The starting design is a 123-residue nanobody that sits with all three CDR loops against a mostly helical face of its target, a ribbon-helix-helix CopG domain-containing protein. Every structure and outcome here is a prediction, with no measurement behind it.

Target sequence: MTSDARFVIISGQESLSDLHEMLLDVDRHLKLSRFALVTLLRRYLEDHISAEGVVDLMEALEMNERVNVDTPRDVGINDVLFELANPEINGDLTKAKALSLIKTLSSKGDGG

Starting design: QVQLVESGGGLVQAGGSLRLSCAASGRTFSLYTMAWFRQAPGKEREFVAAVRLRGRTNYADSVKGRFTISRDNAKNTVFLQMNSLKPEDTAVYYCAALEAFGHPVTEDSADYWGQGTQVTVSS

Predicted structure:
């Protein structure tokens, strides 16, 4: 028994191989949150995924129409995707950049 | 599953140019790093060039400045423009696709291969 097409939340803990397979599944819609991005960046900081792996993944997520991000008011996700998917423009991913992006993604709604 | 079909090979004099094409069939071509490899008779298959999902490129030292890899994701096609050809460029050229994010492009990391197209450079 199979269910109807399902929405799947990207946790950020999936292997890169699993994420590639999830993106290939044309019947599936994916949700990308700030928490998932923070999780991926922490895995980079912990040397569990390489900078090149992050860049390939961010390119794939940004290009895929079935990947849903939070609302436009939460500009952090789209800005982080652009930052990470374009190292020729924005510089290479470093541990310092990853820490800065995590701080940005974790900061919300304080007005100041 | 990805199927890859190369075209554009042939016989050319040294100093000439050829443009190879590789047509990929399958959805989501944009999720693969694409590459060209080549194999001369009696030699191991060697890396030539790769293009990542959005067009970032890498080249073997022996072809830098002479060869240009590019991709057209809307047409599911990857190209290899080969200029200033030399007799040592003579080989069967293979198109390859890689599923894994972040892996170096090697013969062992390539998951799908075309059947190859012959390039022969005469002196």
């Amino acid at each position: 028994m199979t269910s109807d097409a399902r929405f799947v939340i990207i946790s950020g803990q999936e292997s890169l191989s699993d994420l590639h397979e999830m993106l290939l599944d044309v019947d599936r819609h994916l949700k990308l949150s700030r928490f998932a991005l923070v999780t991926l960046l922490r895995r980079y900081l912990e040397d569990h995924i390489s900078a090149e792996g992050v860049v390939d993944l961010m390119e794939a997520l940004e290009m895929n129409e079935r990947v849903n991000v939070d609302t436009p008011r939460d500009v952090g996700i789209n800005d982080v995707l652009f930052e990470l998917a374009n190292p020729e423009i924005n510089g290479d991913l470093t541990k310092a950049k990853a820490l800065s992006l995590i701080k940005t993604l974790s900061s919300k709604g304080d007005g100041g | 599953q990805v199927q890859l079909v190369e075209s554009g090979g042939g016989l050319v004099q040294a100093g000439g140019s050829l443009r190879l094409s590789c047509a990929a069939s399958g959805r989501t071509f944009s999720l693969y790093t694409m590459a060209w490899f080549r194999q001369a008779p009696g030699k191991e298959r060697e890396f030539v060039a790769a293009v990542r999902l959005r067009g970032r490129t890498n080249y073997a030292d022996s072809v830098k400045g002479r060869f240009t890899i590019s991709r057209d994701n809307a047409k599911n096609t990857v190209f290899l423009q080969m200029n200033s050809l030399k007799p040592e460029d003579t080989a069967v050229y293979y198109c390859a696709a890689l599923e894994a994010f972040g892996h170096p492009v090697t013969e062992d990391s390539a998951d799908y291969w075309g059947q190859g197209t012959q390039v022969t450079v005469s002196s």

Residues are numbered sequentially along each chain, without an antibody numbering scheme. In CDR1, binder L31 and Y32 lie against target H20 and L24. In CDR2, binder R52, R54 and R56 form salt bridges with an acidic stretch comprising target E52, D56, E59 and E62, while binder L53 rests on E59, A60 and M63. In CDR3, binder F101 nestles among target L16, H20, L23, D56, L57 and A60, and the backbone of binder G102 hydrogen-bonds to D56.

Each new design is made from, and compared with, the working design, meaning the best so far. Mutations are always in the binder.

## Design 1: R54H

What happens when a CDR2 arginine becomes a shorter, mostly neutral histidine?

Result: R54H ranks worse. Histidine keeps the backbone hydrogen bond and contact with target E59 but loses the salt bridge to E62. Neither it nor binder L53 now reaches target M63. Histidine may fit poorly here, though the lost contacts need not be the cause.

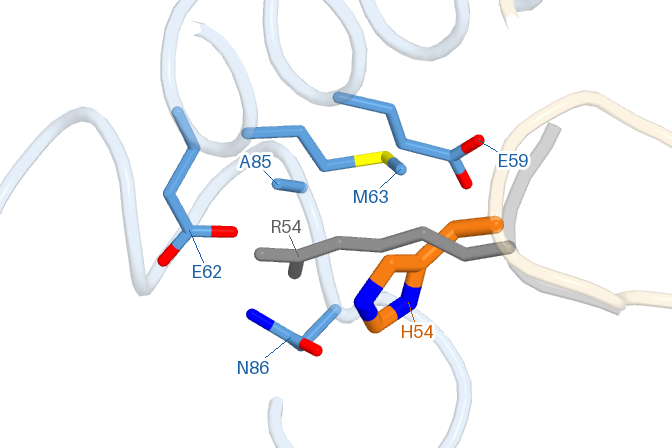
R54H near target E59, E62 and M63, with the old side chain gray, the new one orange and target residues blue. Dashes in these pictures mark polar contacts in a single prediction; the text goes by what most predictions agree on, which may be fewer bonds.

## Design 2: P104G

How does the design respond to glycine in place of the CDR3 proline?

Result: P104G ranks far worse, and the binder can no longer be placed reliably. The proline has no lasting contact with the target, so its role is probably structural: its ring restricts the backbone, whereas glycine lets the loop adopt many shapes.

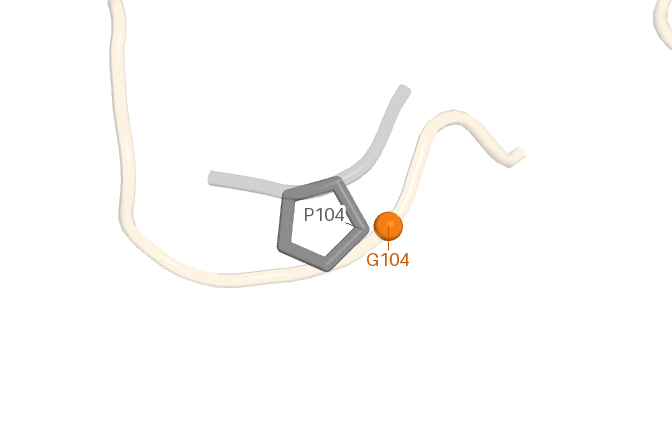
P104G laid onto the earlier pose, with no target residue close enough to draw.

## Design 3: L53I

Does it matter if a CDR2 leucine becomes its isomer, isoleucine?

Result: The design ranks worse. I53 touches target E59, A60 and M63 just as leucine does, but binder L31 loses contact with target A60. Isoleucine branches closer to the backbone, which may disturb how the neighboring loops fit together.

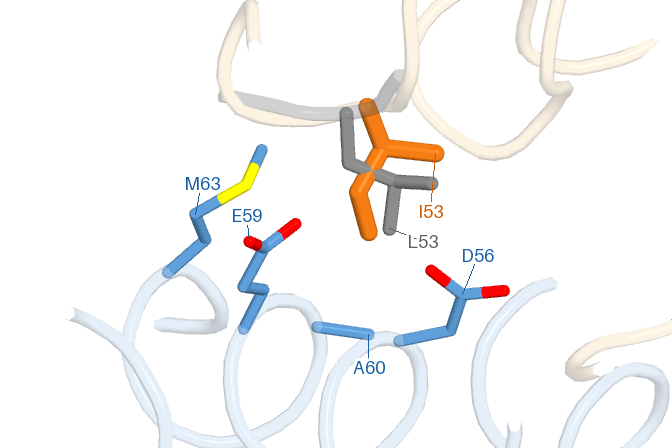
L53I beside target D56, E59, A60 and M63.

## Design 4: R27L/Y32H

What comes of placing leucine and histidine in CDR1?

Result: The pair ranks worse. Binder R27 only grazes target V26, and leucine makes no persistent contact. Y32 lies against target H20 and L24, whereas the smaller histidine just brushes H20. Binder L53 also loses target M63. Reduced aromatic packing is a plausible cause, but neither mutation is tested alone.

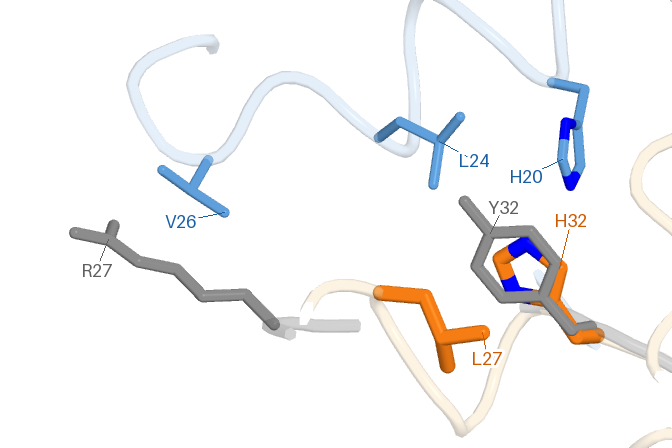
R27L/Y32H with target H20, L24 and V26.

## Design 5: G102H

What is the effect of histidine in place of the CDR3 glycine?

Result: G102H ranks far worse. Glycine hydrogen-bonds to target D56 through its backbone, while the histidine variant has no dependable pose. So close an approach may leave no room for a ring, or may require a backbone shape that favors glycine.

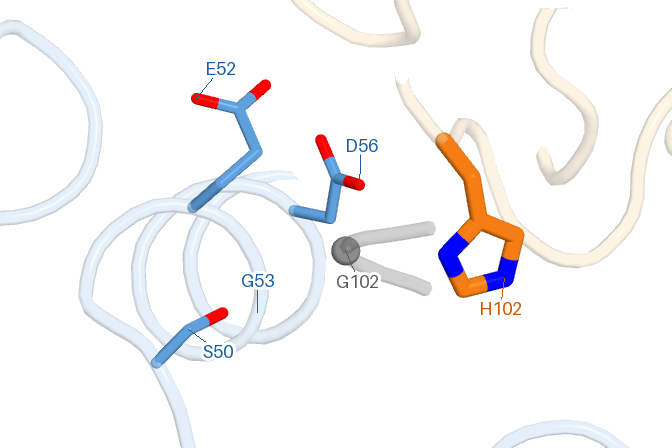
G102H laid onto the earlier pose, near target S50, E52, G53 and D56.

## Design 6: R54G/D111A

What if a positive side chain is removed from CDR2 and a negative one from CDR3?

Result: The design ranks about the same and is not kept. G54 retains the backbone hydrogen bond to target E59 but gives up arginine's packing and its salt bridge to E62. Position 111 stays off the target. Binder L53 loses target M63, while binder E99 loses both its backbone bond to H20 and its proximity to the like-charged E21. Losses and gains may cancel, or these contacts may count for little.

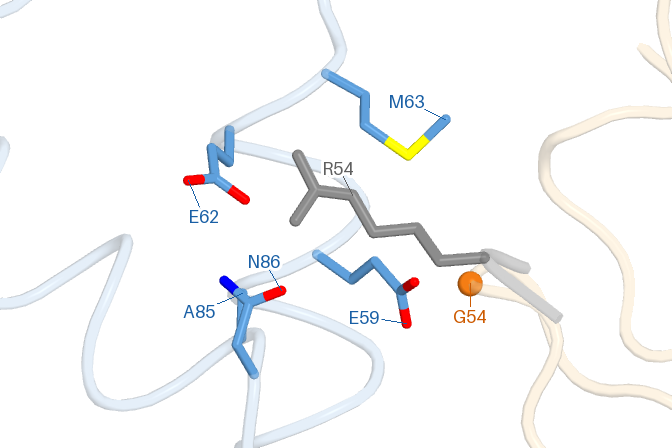
R54G near target E59, E62 and M63.

## Design 7: R56M

How does methionine, long but uncharged, compare with this CDR2 arginine?

Result: It ranks far worse. Binder R56 forms salt bridges with target E52, D56 and E59 and leans on V55 and P87. With methionine, the binder's placement becomes uncertain. This acidic patch appears to need a positive partner, which length alone cannot replace.

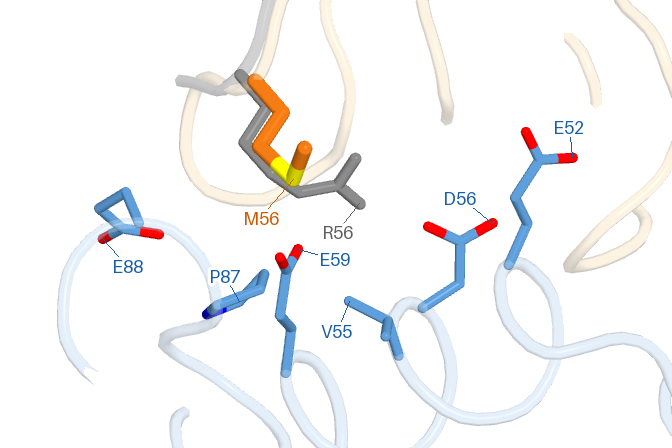
R56M laid onto the earlier pose, near target E52, V55, D56, E59 and P87.

## Design 8: R52H

What does histidine do at position 52 of CDR2?

Result: R52H ranks worse. Arginine lies along target E52 and forms salt bridges with it and D56, whereas histidine makes only a hydrogen bond to D56. A short, largely neutral side chain probably complements these carboxylates less well.

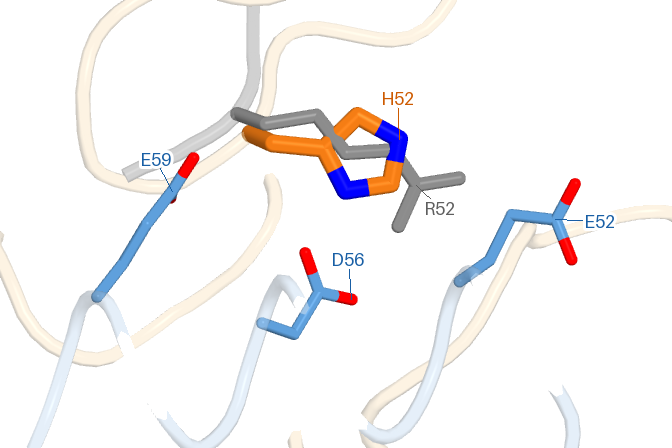
R52H facing target E52, D56 and E59.

## Design 9: H103S

What follows when the CDR3 histidine becomes a small serine?

Result: H103S ranks better and becomes the working design. Neither residue holds a contact with the target, so the contacts do not explain the gain. Serine, lying between binder G102 and P104, may suit the loop's shape.

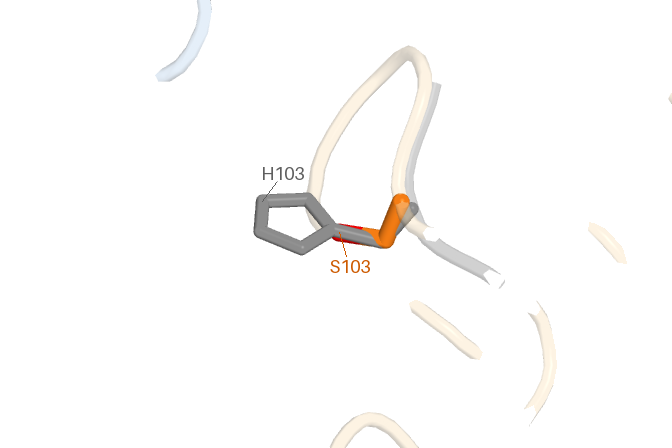
H103S, with no target residue close enough to draw.

## Design 10: R54G/D111A

How does this pair fare with S103 in place?

Result: This time it ranks better, and both mutations are carried forward. G54 only skims target E59, without arginine's contacts to E62 and M63, and position 111 remains off the interface. Binder F101 gains target L19, while binder L31 loses its packing against H20. Better seating of F101 may contribute, but neither mutation can be credited separately. Evidently the same pair can rank differently in another background.

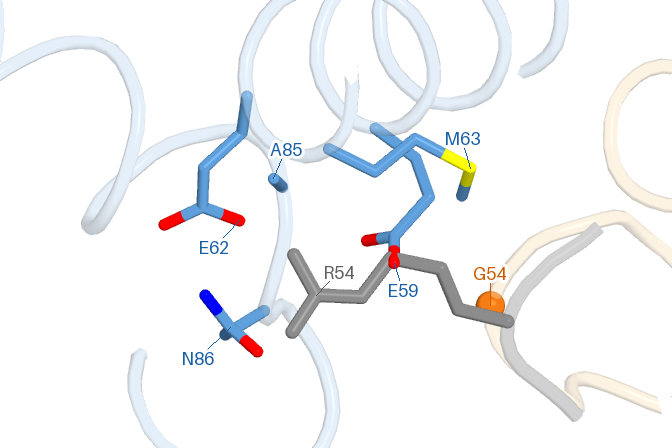
R54G in the S103 background, near target E59, E62 and M63.

## Design 11: A100T

What does threonine do in place of alanine in CDR3?

Result: The design ranks better, so T100 joins the working design. Alanine only lightly touches target S17 and H20. Threonine rests against S17 and hydrogen-bonds to the backbone of L16. Its hydroxyl probably helps anchor the loop right beside binder F101.

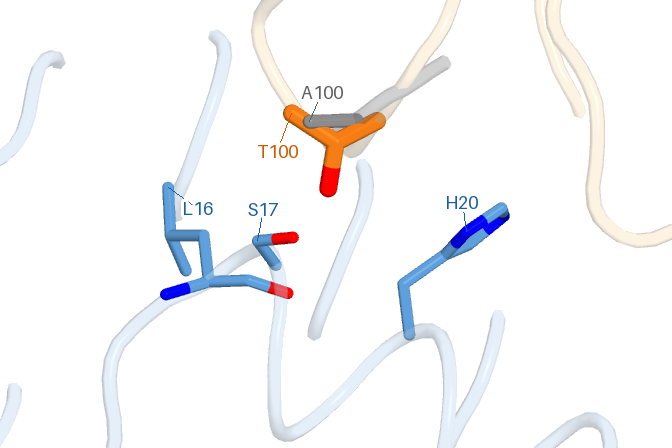
A100T beside target L16, S17 and H20.

## Design 12: N58Y/D108E

What happens with a tyrosine in CDR2 and a longer acid in CDR3?

Result: The ranking is essentially unchanged, and the working design stays. Binder N58 has no regular target contact, and tyrosine merely grazes target E52. Neither acid at position 108 engages the target, so the interface gains little.

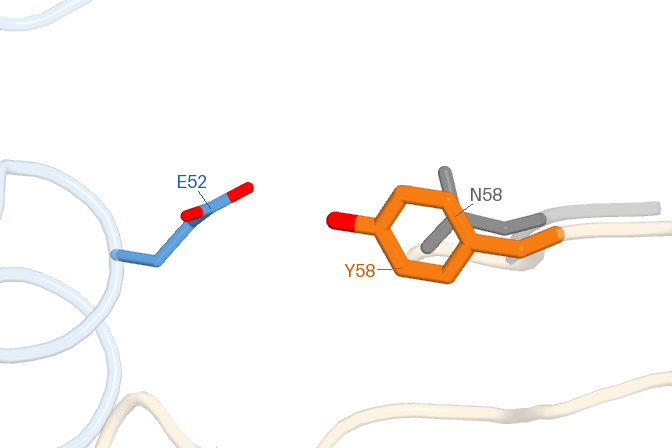
N58Y near target E52.

## Design 13: E99R/V105L

What comes of a charge reversal and a larger hydrophobic residue in CDR3?

Result: The pair ranks about level and is set aside. Binder E99 by now only brushes target H20, to which R99 makes a backbone hydrogen bond. Position 105 stays clear of the target. Binder T28 gains contact with target L24, but binder R27 loses the L24 contact and E21 salt bridge it has in the working design. These shifts may offset each other.

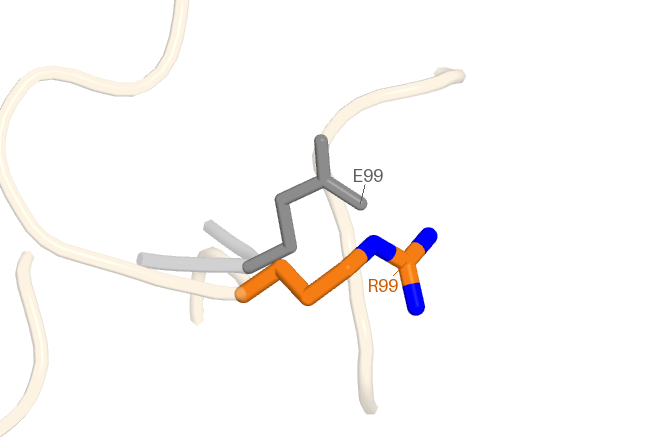
E99R, with no target residue close enough to draw.

## Design 14: N58Y

How does the CDR2 tyrosine fare alone?

Result: It again ranks about the same and is not adopted. Y58 makes glancing contact with target E52, where asparagine makes none that lasts. This suggests that design 12 conceals no large opposing effects.

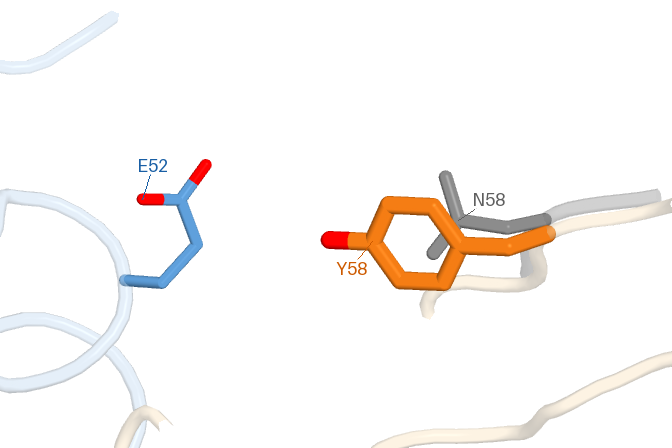
N58Y on its own, near target E52.

## Design 15: G102E

What happens with glutamate at position 102 of CDR3?

Result: G102E ranks far worse. Glycine's backbone bond to target D56 disappears, and glutamate finds no stable partner. Binder R56 also loses its salt bridge to target E52, and T100 its bond to L16. Repulsion from the acidic patch may contribute, but histidine's similar outcome points to crowding or backbone strain.

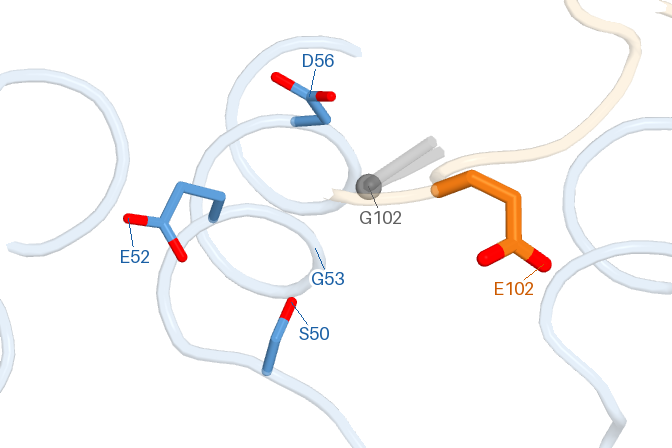
G102E near target S50, E52, G53 and D56.

## Design 16: T100V

How does valine, similar in shape but nonpolar, compare with the CDR3 threonine?

Result: Valine ranks worse. It still rests on target S17 but lacks the hydrogen bond to the backbone of L16. Together with the alanine comparison, this suggests that threonine's hydroxyl matters beyond its bulk.

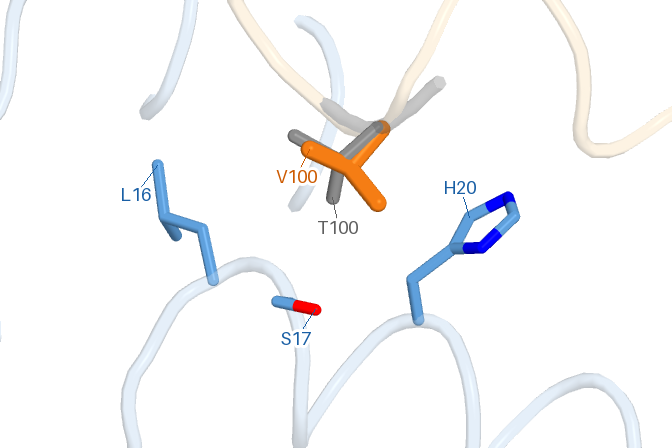
T100V beside target L16, S17 and H20.

## Design 17: G54R

What if arginine returns to position 54 of CDR2?

Result: The ranking hardly moves, so glycine stays. Where G54 just skims target E59, arginine restores the backbone hydrogen bond, the packing against E59 and M63, and the salt bridge to E62. These contacts seem to bring little net benefit, so their loss alone is unlikely to explain design 1.

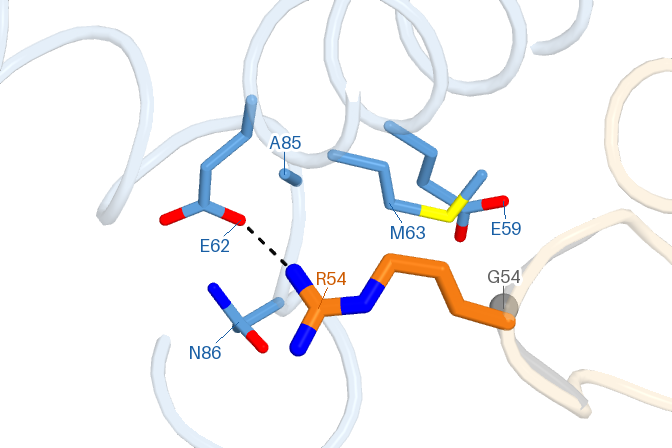
G54R near target E59, E62 and M63.

## Design 18: G54R/G102K

What happens when that arginine is combined with lysine in CDR3?

Result: The combination ranks far worse and is dropped. R54 again reaches target E59, E62 and M63, but K102 loses glycine's bond to D56 and only brushes L16 and S17. Binder T100 loses its bond to target L16, and binder L53 trades D56 for M63. Since G54R alone changes little, lysine is the likely cause. Neutral, negative and positive replacements all fare poorly at 102, implicating size or backbone geometry.

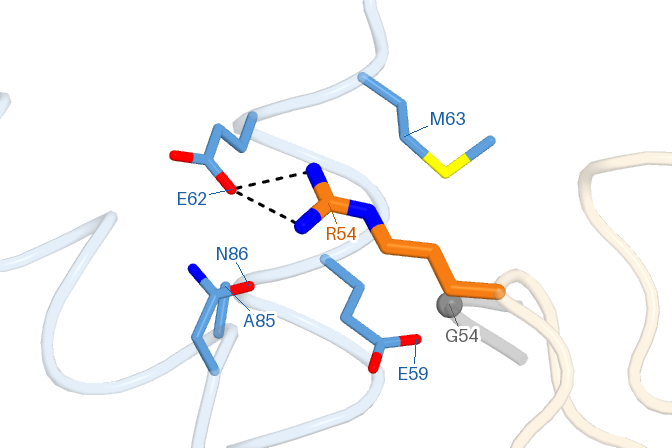
G54R, from G54R/G102K, near target E59, E62 and M63.

## The final design

The best overall is design 11, which carries R54G/A100T/H103S/D111A. It ranks far better than the start, and its interface is predicted with moderate confidence.

Final design: QVQLVESGGGLVQAGGSLRLSCAASGRTFSLYTMAWFRQAPGKEREFVAAVRLGGRTNYADSVKGRFTISRDNAKNTVFLQMNSLKPEDTAVYYCAALETFGSPVTEDSAAYWGQGTQVTVSS

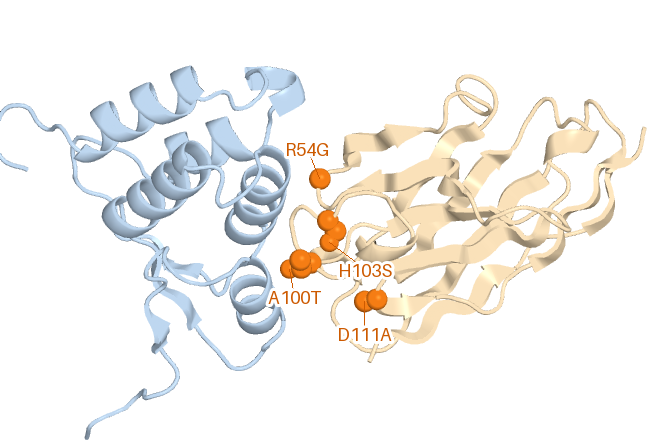
The final complex, with the target pale blue, the binder pale orange and the side chains that differ from the start as orange spheres.

## What this target wants

The predictions favor long, positive side chains at binder positions 52 and 56, facing the acidic patch around target E52 and D56. In CDR3 they favor threonine at 100 to bond with the backbone of target L16, glycine at 102 against D56, serine over histidine at 103, and proline at 104, probably for loop shape.

Binder F101 and L31 cover the hydrophobic surface around target L23 and A60, although neither is varied. Leucine is preferred to isoleucine at binder position 53. Binder Y32 and R27, both against target L24 in the final design, seem worth keeping, though they are only tested together.

Binder position 54 accepts glycine or arginine, and changes at 58, 99, 105 and 108 make little difference in the combinations tried. The predictions argue against histidine at 52 or 54 and losing the hydroxyl at 100, and most strongly against removing the charge at 56, adding bulk at 102 or putting glycine at 104.